# Editing a minibinder against the Clp protease subunit

The target was a segment of the bacterial ATP-dependent Clp protease proteolytic subunit.

Target sequence: MKTWFSIKAMADVVYVRIYDEIGGYGVKASTLTDEINACGNVSEIHLRIHSPGGDIFEGLAIYNALKNHPAKKIVHIEGMAASMA

Starting binder, 64 residues: SKYEDEIGLLIFLYNQIVYYLRKNLGIDINDPNFKKSVKEVVKEMSKVYPDAAEDLLKFLEKIL

Folding the sequences together gives this model.
Amino acid sequence: MKTWFSIKAMADVVYVRIYDEIGGYGVKASTLTDEINACGNVSEIHLRIHSPGGDIFEGLAIYNALKNHPAKKIVHIEGMAASMA
Amino acid sequence: SKYEDEIGLLIFLYNQIVYYLRKNLGIDINDPNFKKSVKEVVKEMSKVYPDAAEDLLKFLEKIL
């Protein structure tokens, strides 16, 4: 089955890659966020985004889950430029 | 403080809105309705995650 994300936990760091349309393939953001929240003793979450976008409410759910997670977030956005930032 | 933490997540969410507007409505960043349309999407977001929508609104007021 295809998906749009992968997660790898190594020690106290979680690496999340988003590499296709968010919410695609019938895979919901809740699958991703449940996996992140199941990881214990996480000090850092690295989020690497190589995605055009997707379902905006699935994206909102990801934002909310990561914002509320106590770990430091490091976000790498590839492709679309955030020219206003 | 961890500005990159929140800024990175907000940029992610903003990019989701930009993609949605372009793909589904044909509204890109040069469209005279772009700013208004972004705010309308944030208003819809507030019905589901009001705190996240408020964070995004404050961010957008700085960059739009």
């Amino acid at each position: 089955m295809k998906t749009w994300f992968s997660i790898k936990a190594m020690a106290d760091v979680v690496y999340v890659r988003i590499y296709d349309e968010i919410g695609g393939y019938g895979v919901k953001a809740s699958t991703l966020t449940d996996e992140i929240n199941a990881c214990g003793n996480v000090s850092e979450i690295h989020l690497r985004i190589h995605s055009p976008g997707g379902d905006i409410f699935e994206g909102l759910a990801i934002y909310n889950a990561l914002k509320n997670h106590p770990a430091k977030k490091i976000v790498h956005i590839e492709g679309m430029a955030a020219s206003m930032a | 403080s961890k500005y990159e933490d929140e800024i990175g997540l907000l940029i992610f969410l903003y990019n989701q809105i930009v993609y949605y507007l372009r793909k589904n409505l044909g509204i890109d960043i040069n469209d005279p309705n772009f700013k208004k349309s972004v705010k309308e999407v944030v208003k819809e977001m507030s019905k589901v995650y009001p705190d996240a929508a408020e964070d995004l609104l404050k961010f957008l007021e700085k960059i739009l």

The binder's first helix lay against a target helix spanning Ile56 to Lys67 and neighboring strands bearing Ile49, Val75 and Ile77. Its second and third helices also met that target helix, while salt bridges to the target's Glu21 and Lys67 flanked the largely hydrophobic site. All structures here were modeled, so every effect on binding is a prediction rather than a measurement.

Each mutant carried edits to the parent, the best binder up to that point.

## Mutant 1

The edits were leucine 9 to alanine and isoleucine 63 to valine. Leu9 had nestled among target Tyr63, Leu66, Lys67, Lys73 and Val75; binder Ile63 had no stable partner. The pair was expected to reduce affinity sharply. Ala9 reached only target Tyr63, suggesting that a methyl group left the pocket underfilled.

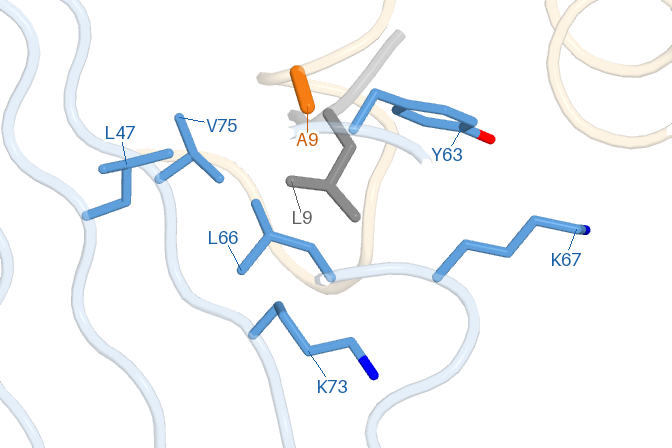
Leucine 9 to alanine (old side chain gray, new orange) near target Tyr63, Leu66 and Val75 (blue). Throughout, dashed lines are the polar contacts of just the one model drawn; the description keeps to bonds found in a majority of the models.

## Mutant 2

This mutant changed glycine 8 to alanine, leucine 13 to threonine and tyrosine 14 to leucine. On the target, Gly8 had grazed Val75 and Ile77, Leu13 had met Leu60 and Tyr63, and Tyr14 had touched Met84. Greatly reduced affinity was expected. The binder could not be placed reliably; polar, β-branched threonine may have suited this hydrophobic helix face poorly.

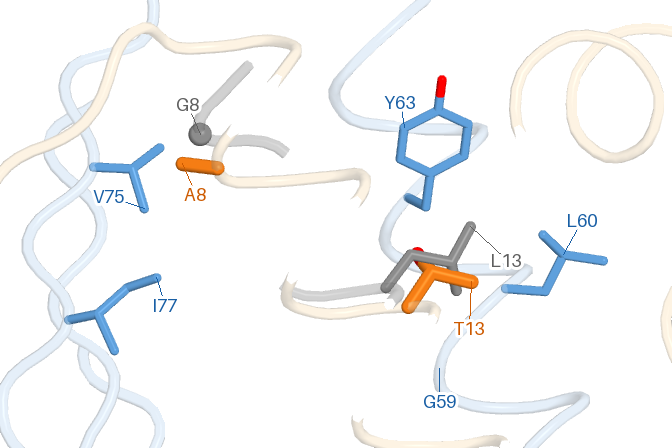
Leucine 13 to threonine and glycine 8 to alanine, with target Leu60, Tyr63, Val75 and Ile77.

## Mutant 3

Leucine 9 to tyrosine altered the pocket residue, while tyrosine 49 to methionine replaced a contact with target Leu60, Ala61 and Asn64. Together they were expected to reduce affinity. Tyr9 reached target Leu47 and Ile49 and hydrogen-bonded to the Gly59 backbone. Binder Phe12 lost target Gly59 and Ile62, perhaps crowded by the new ring.

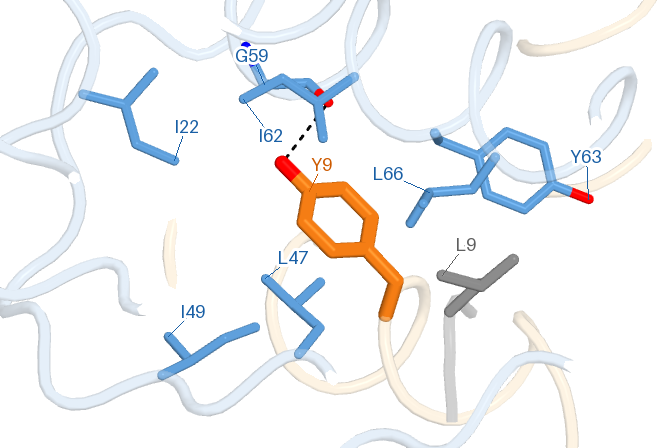
Leucine 9 to tyrosine among target Leu47, Ile49, Gly59 and Tyr63.

## Mutant 4

Tyrosine 49 to methionine returned with isoleucine 11 to valine, at a position touching target Ile77. Affinity was expected to stay about the same, and the parent was retained. Both replacements kept their partners, which pointed to Tyr9 as the likelier problem in mutant 3.

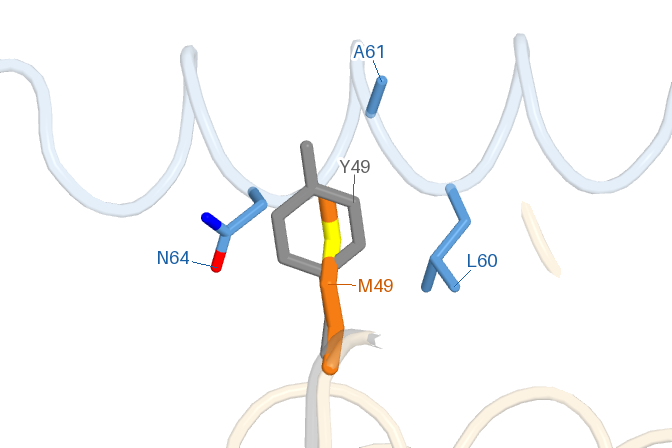
Tyrosine 49 to methionine beside target Leu60, Ala61 and Asn64.

## Mutant 5

Leucine 10 to phenylalanine accompanied valine 18 to leucine and glutamate 44 to tryptophan. Leu10 had rested on target Tyr63, Val18 had no stable partner, and Glu44 had brushed target Phe57. The combination was expected to reduce affinity. Although Trp44 packed against Phe57, binder Asp55 lost its hydrogen bond to Tyr63, possibly because Phe10 disturbed that ring.

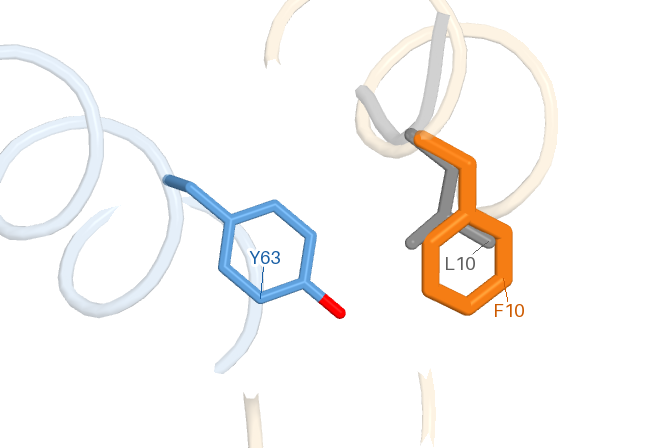
Leucine 10 to phenylalanine beside target Tyr63.

## Mutant 6

Leucine 9 to lysine came with asparagine 15 to phenylalanine and alanine 52 to methionine. The original residues had contacted the target's Leu66 pocket, Met80 and Tyr63, respectively. A large reduction in affinity was expected. No dependable bound arrangement emerged, and the cost of burying lysine's charge was one plausible cause.

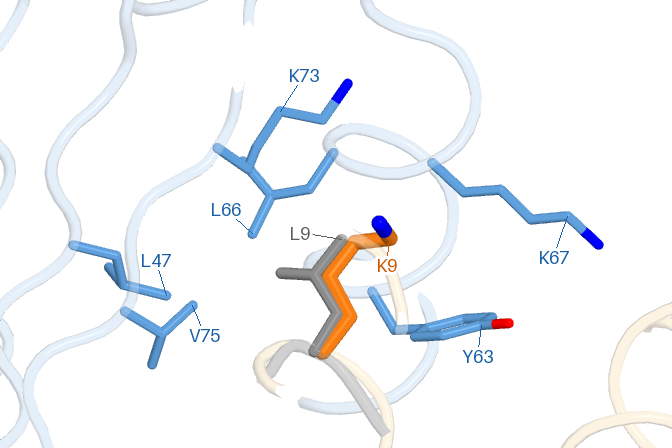
Leucine 9 to lysine, with target Tyr63, Leu66 and Lys67.

## Mutant 7

The edits were glycine 8 to isoleucine and aspartate 55 to proline. Gly8 had skimmed target Val75 and Ile77; Asp55 had hydrogen-bonded to target Tyr63 and paired with Lys67. These changes were expected to reduce affinity greatly. Ile8 packed more fully, but Pro55 lost the polar interactions and, lacking an amide hydrogen, may have disturbed the third helix.

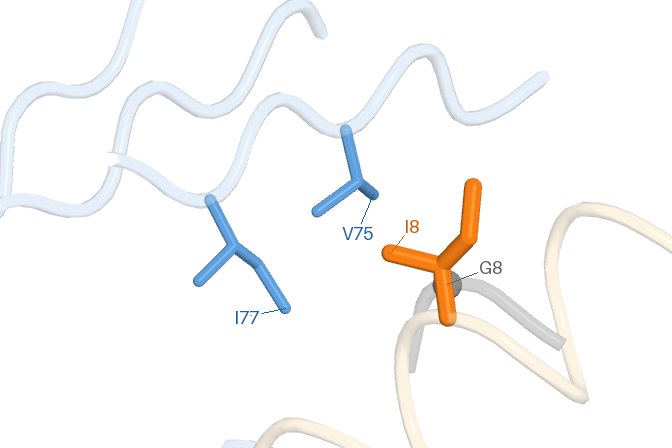
Glycine 8 to isoleucine beside target Val75 and Ile77.

## Mutant 8

This mutant combined aspartate 5 to leucine, leucine 13 to proline and arginine 22 to phenylalanine. Asp5 had hydrogen-bonded to the target's Lys73 backbone, Leu13 had covered target Leu60 and Tyr63, and Arg22 had no lasting contact. Sharply reduced affinity was expected. The binder's placement was uncertain, plausibly because proline disrupted its main interface helix.

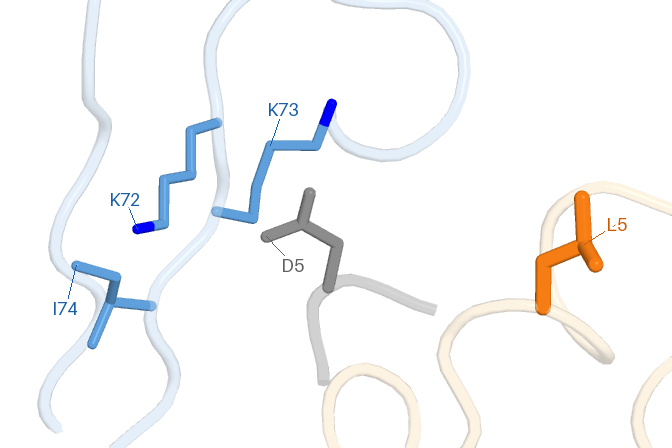
Aspartate 5 to leucine near target Lys72, Lys73 and Ile74, with the mutant superimposed on the parent's pose.

## Mutant 9

Aspartate 5 to tyrosine joined isoleucine 11 to tryptophan and phenylalanine 12 to valine. On the target, Asp5 had engaged Lys73, Ile11 had met Ile77, and Phe12 had sat among Ile22, Ile49, Gly59 and Ile62. The set was expected to reduce affinity severely. Trp11 only grazed target Ala85, and Val12 reached just Ile49 and Ile77, probably leaving hydrophobic space unfilled.

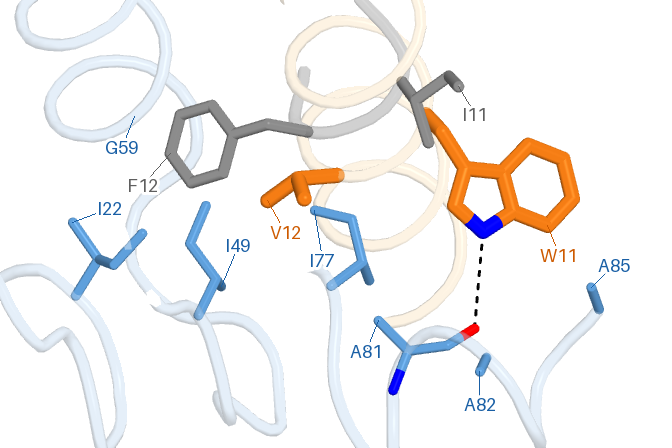
Phenylalanine 12 to valine and isoleucine 11 to tryptophan, with target Ile22, Ile49, Ile77 and Ala85.

## Mutant 10

Tyrosine 19 to isoleucine was paired with arginine 22 to isoleucine. Tyr19 had hydrogen-bonded to target Glu21 and covered the Pro52 to Gly54 loop; Arg22 had no regular partner. The expected result was much reduced affinity. With no reliable model of the complex, contacts could not explain why.

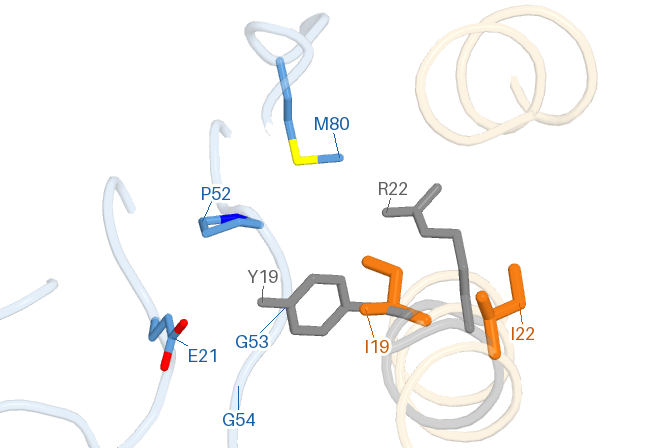
Tyrosine 19 and arginine 22, each to isoleucine, with target Glu21, Pro52 and Met80.

## Mutant 11

The edits were phenylalanine 12 to threonine, glutamate 44 to proline and methionine 45 to serine. Phe12 had filled the hollow around target Ile49, while Glu44 and Met45 lay by target Phe57 and Leu60. This mutant was expected to reduce affinity greatly. Thr12 kept only Ile49, again suggesting an underfilled hollow, though Pro44 may also have strained the second helix.

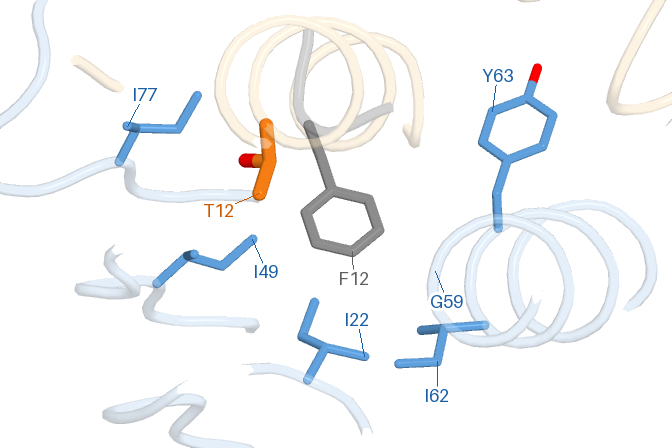
Phenylalanine 12 to threonine among target Ile22, Ile49 and Ile62.

## Mutant 12

Aspartate 5 to glycine accompanied tyrosine 20 to tryptophan. Asp5 had hydrogen-bonded to the target's Lys73 backbone, and Tyr20 had leaned on target Ile56. The pair was expected to enhance affinity, and this mutant became the parent. Gly5 bonded to Lys73 through its own backbone, Trp20 kept Ile56, and binder Glu6 gained target Lys67. Glycine's flexibility may have helped the binder's amino terminus pair with the target strand, although the larger Trp20 ring could also have contributed.

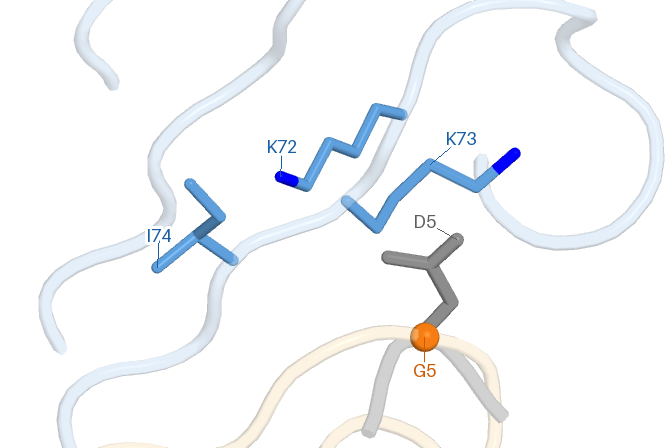
Aspartate 5 to glycine beside target Lys72, Lys73 and Ile74.

## Mutant 13

The new parent received glutamate 4 to glutamine and methionine 45 to leucine. Glu4 had formed a salt bridge with target Lys72, and Met45 had touched target Leu60. A steep reduction in affinity was expected. Leu45 added target Ile56 and Phe57, but neutral Gln4 lost the salt bridge, which may have steadied the binder's terminal strand.

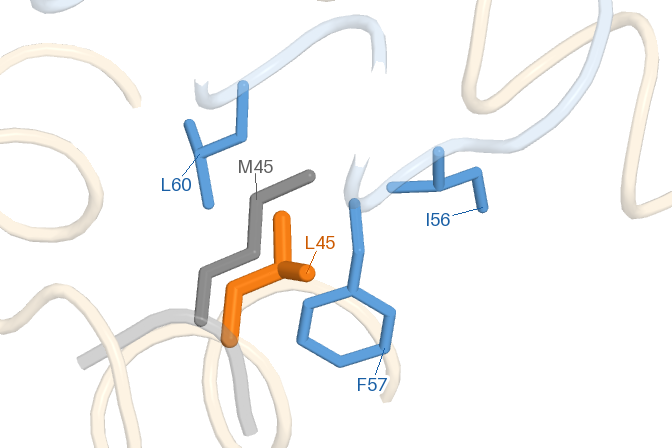
Methionine 45 to leucine beside target Ile56, Phe57 and Leu60.

## Mutant 14

Tyrosine 3 to lysine came with leucine 9 to methionine. Tyr3 had paired with the target's Val75 backbone and covered Ile77; Leu9 occupied its usual pocket. The edits were expected to reduce affinity. Met9 kept only part of the pocket, and the binder's first three residues lost contacts, suggesting a frayed strand.

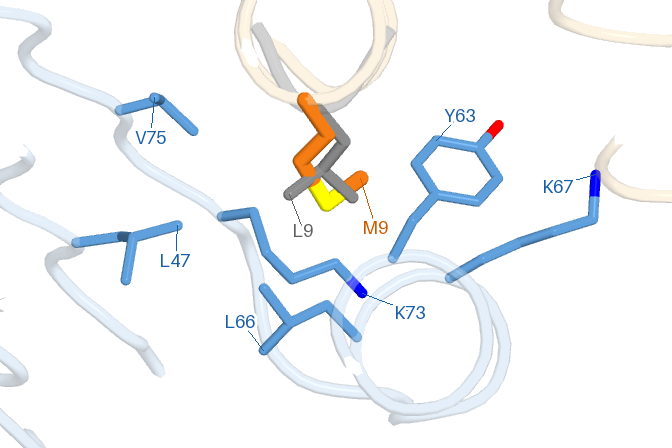
Leucine 9 to methionine among target Tyr63, Leu66 and Lys73.

## Mutant 15

This mutant changed lysine 2 to alanine, leucine 9 to isoleucine and leucine 13 to isoleucine. Lys2 had lain across target Ile74 and His76, while both leucines met target Tyr63. Greatly reduced affinity was expected. Ala2 kept His76, but the isoleucines shifted partners, and binder Phe12 lost target Gly59 and Ile62. Branching nearer the backbone may have disturbed the helix's fit.

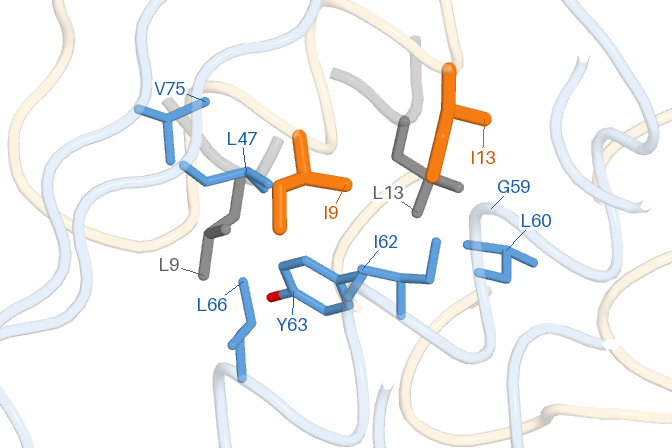
Leucines 9 and 13 to isoleucine, with target Leu47, Leu60, Tyr63 and Leu66.

## Mutant 16

Tyrosine 3 to tryptophan and glycine 5 to tryptophan replaced residues whose backbones had bonded to target Val75 and Lys73. They were expected to reduce affinity sharply. Those bonds vanished, as did the one between binder Ser1 and target Ile77. Trp5 met the target residues lining the pocket for Leu9, apparently at the expense of strand pairing.

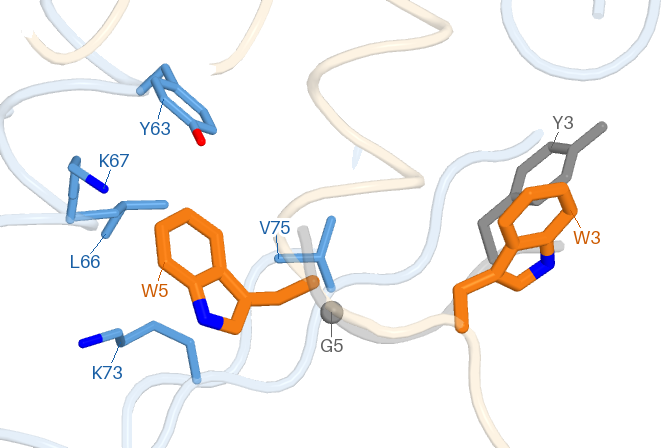
Glycine 5 and tyrosine 3 to tryptophan, with target Tyr63, Lys73 and Val75 and the parent superimposed on the mutant's pose.

## Mutant 17

The edits were lysine 2 to glycine, glycine 5 to glutamine and isoleucine 63 to methionine. Lys2 and Gly5 had engaged the target strand; binder Ile63 had no lasting partner. A large reduction in affinity was expected. Contacts disappeared along the binder's first five residues, perhaps because glycine made a poor strand residue at position 2 and glutamine restricted the turn at 5.

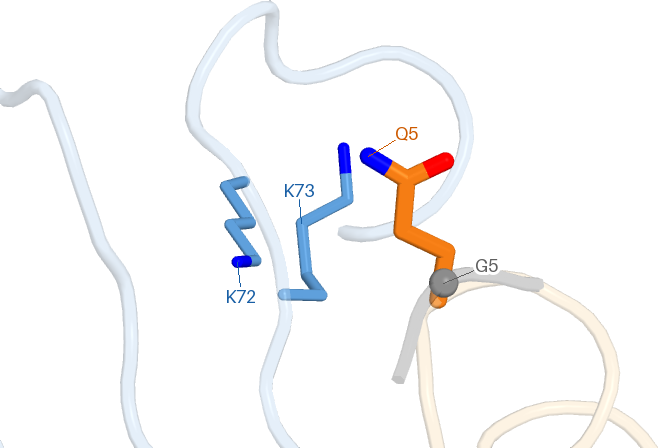
Glycine 5 to glutamine near target Lys72 and Lys73.

## Mutant 18

Lysine 2 to valine joined glutamine 16 to valine and tyrosine 19 to asparagine. On the target, Lys2 had touched Ile74 and His76, Gln16 had hydrogen-bonded to the Gly54 backbone, and Tyr19 had bonded to Glu21. The combination was expected to enhance affinity and was carried forward.

Val2 kept target His76, Val16 settled against target Pro52 and Ile56, and Asn19 retained Pro52 and Gly53. Binder Phe12 also reached target Ile18. Added hydrophobic packing and valine's strand preference at position 2 may have outweighed the lost hydrogen bonds, though no edit was tested alone.

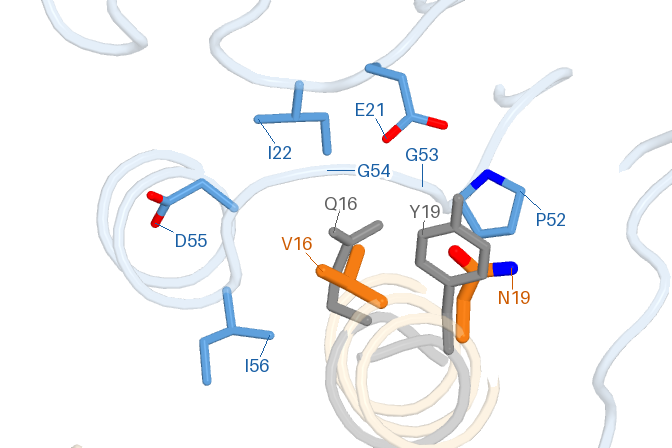
Tyrosine 19 to asparagine and glutamine 16 to valine, with target Glu21, Pro52, Gly53 and Ile56.

## The final design

Mutant 18 was the best design overall, with Val2, Gly5, Val16, Asn19 and Trp20 together expected to enhance affinity over the starting binder.

Final sequence: SVYEGEIGLLIFLYNVIVNWLRKNLGIDINDPNFKKSVKEVVKEMSKVYPDAAEDLLKFLEKIL

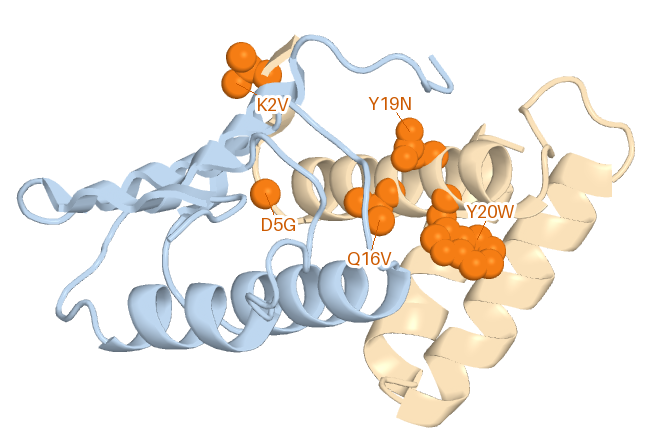
The final complex, with the target pale blue, the binder pale orange and side chains differing from the start as orange spheres.

## What this target wants

The predictions favored a closely fitted hydrophobic helix face: Leu9 among target Tyr63, Leu66 and Val75, Phe12 among target Ile22, Ile49 and Ile62, and Leu13 over target Leu60 and Tyr63. Every mutant altering these positions fared worse, even with isoleucine or methionine, although each carried several edits.

They also favored an amino-terminal strand paired with target Lys73 to Ile77, with Tyr3, acidic Glu4 and flexible Gly5. Near target Pro52 and Ile56, the preferred combination had hydrophobic Val16 and Trp20 beside polar Asn19. Binder Lys23 and Asp55 retained salt bridges to target Glu21 and Lys67, while positions 11 and 49 tolerated valine and methionine.

The models argued against shrinking, charging or reshaping the central hydrophobic residues, putting proline in helices, or disrupting the strand pairing. Extra bulk elsewhere did not make up for such losses.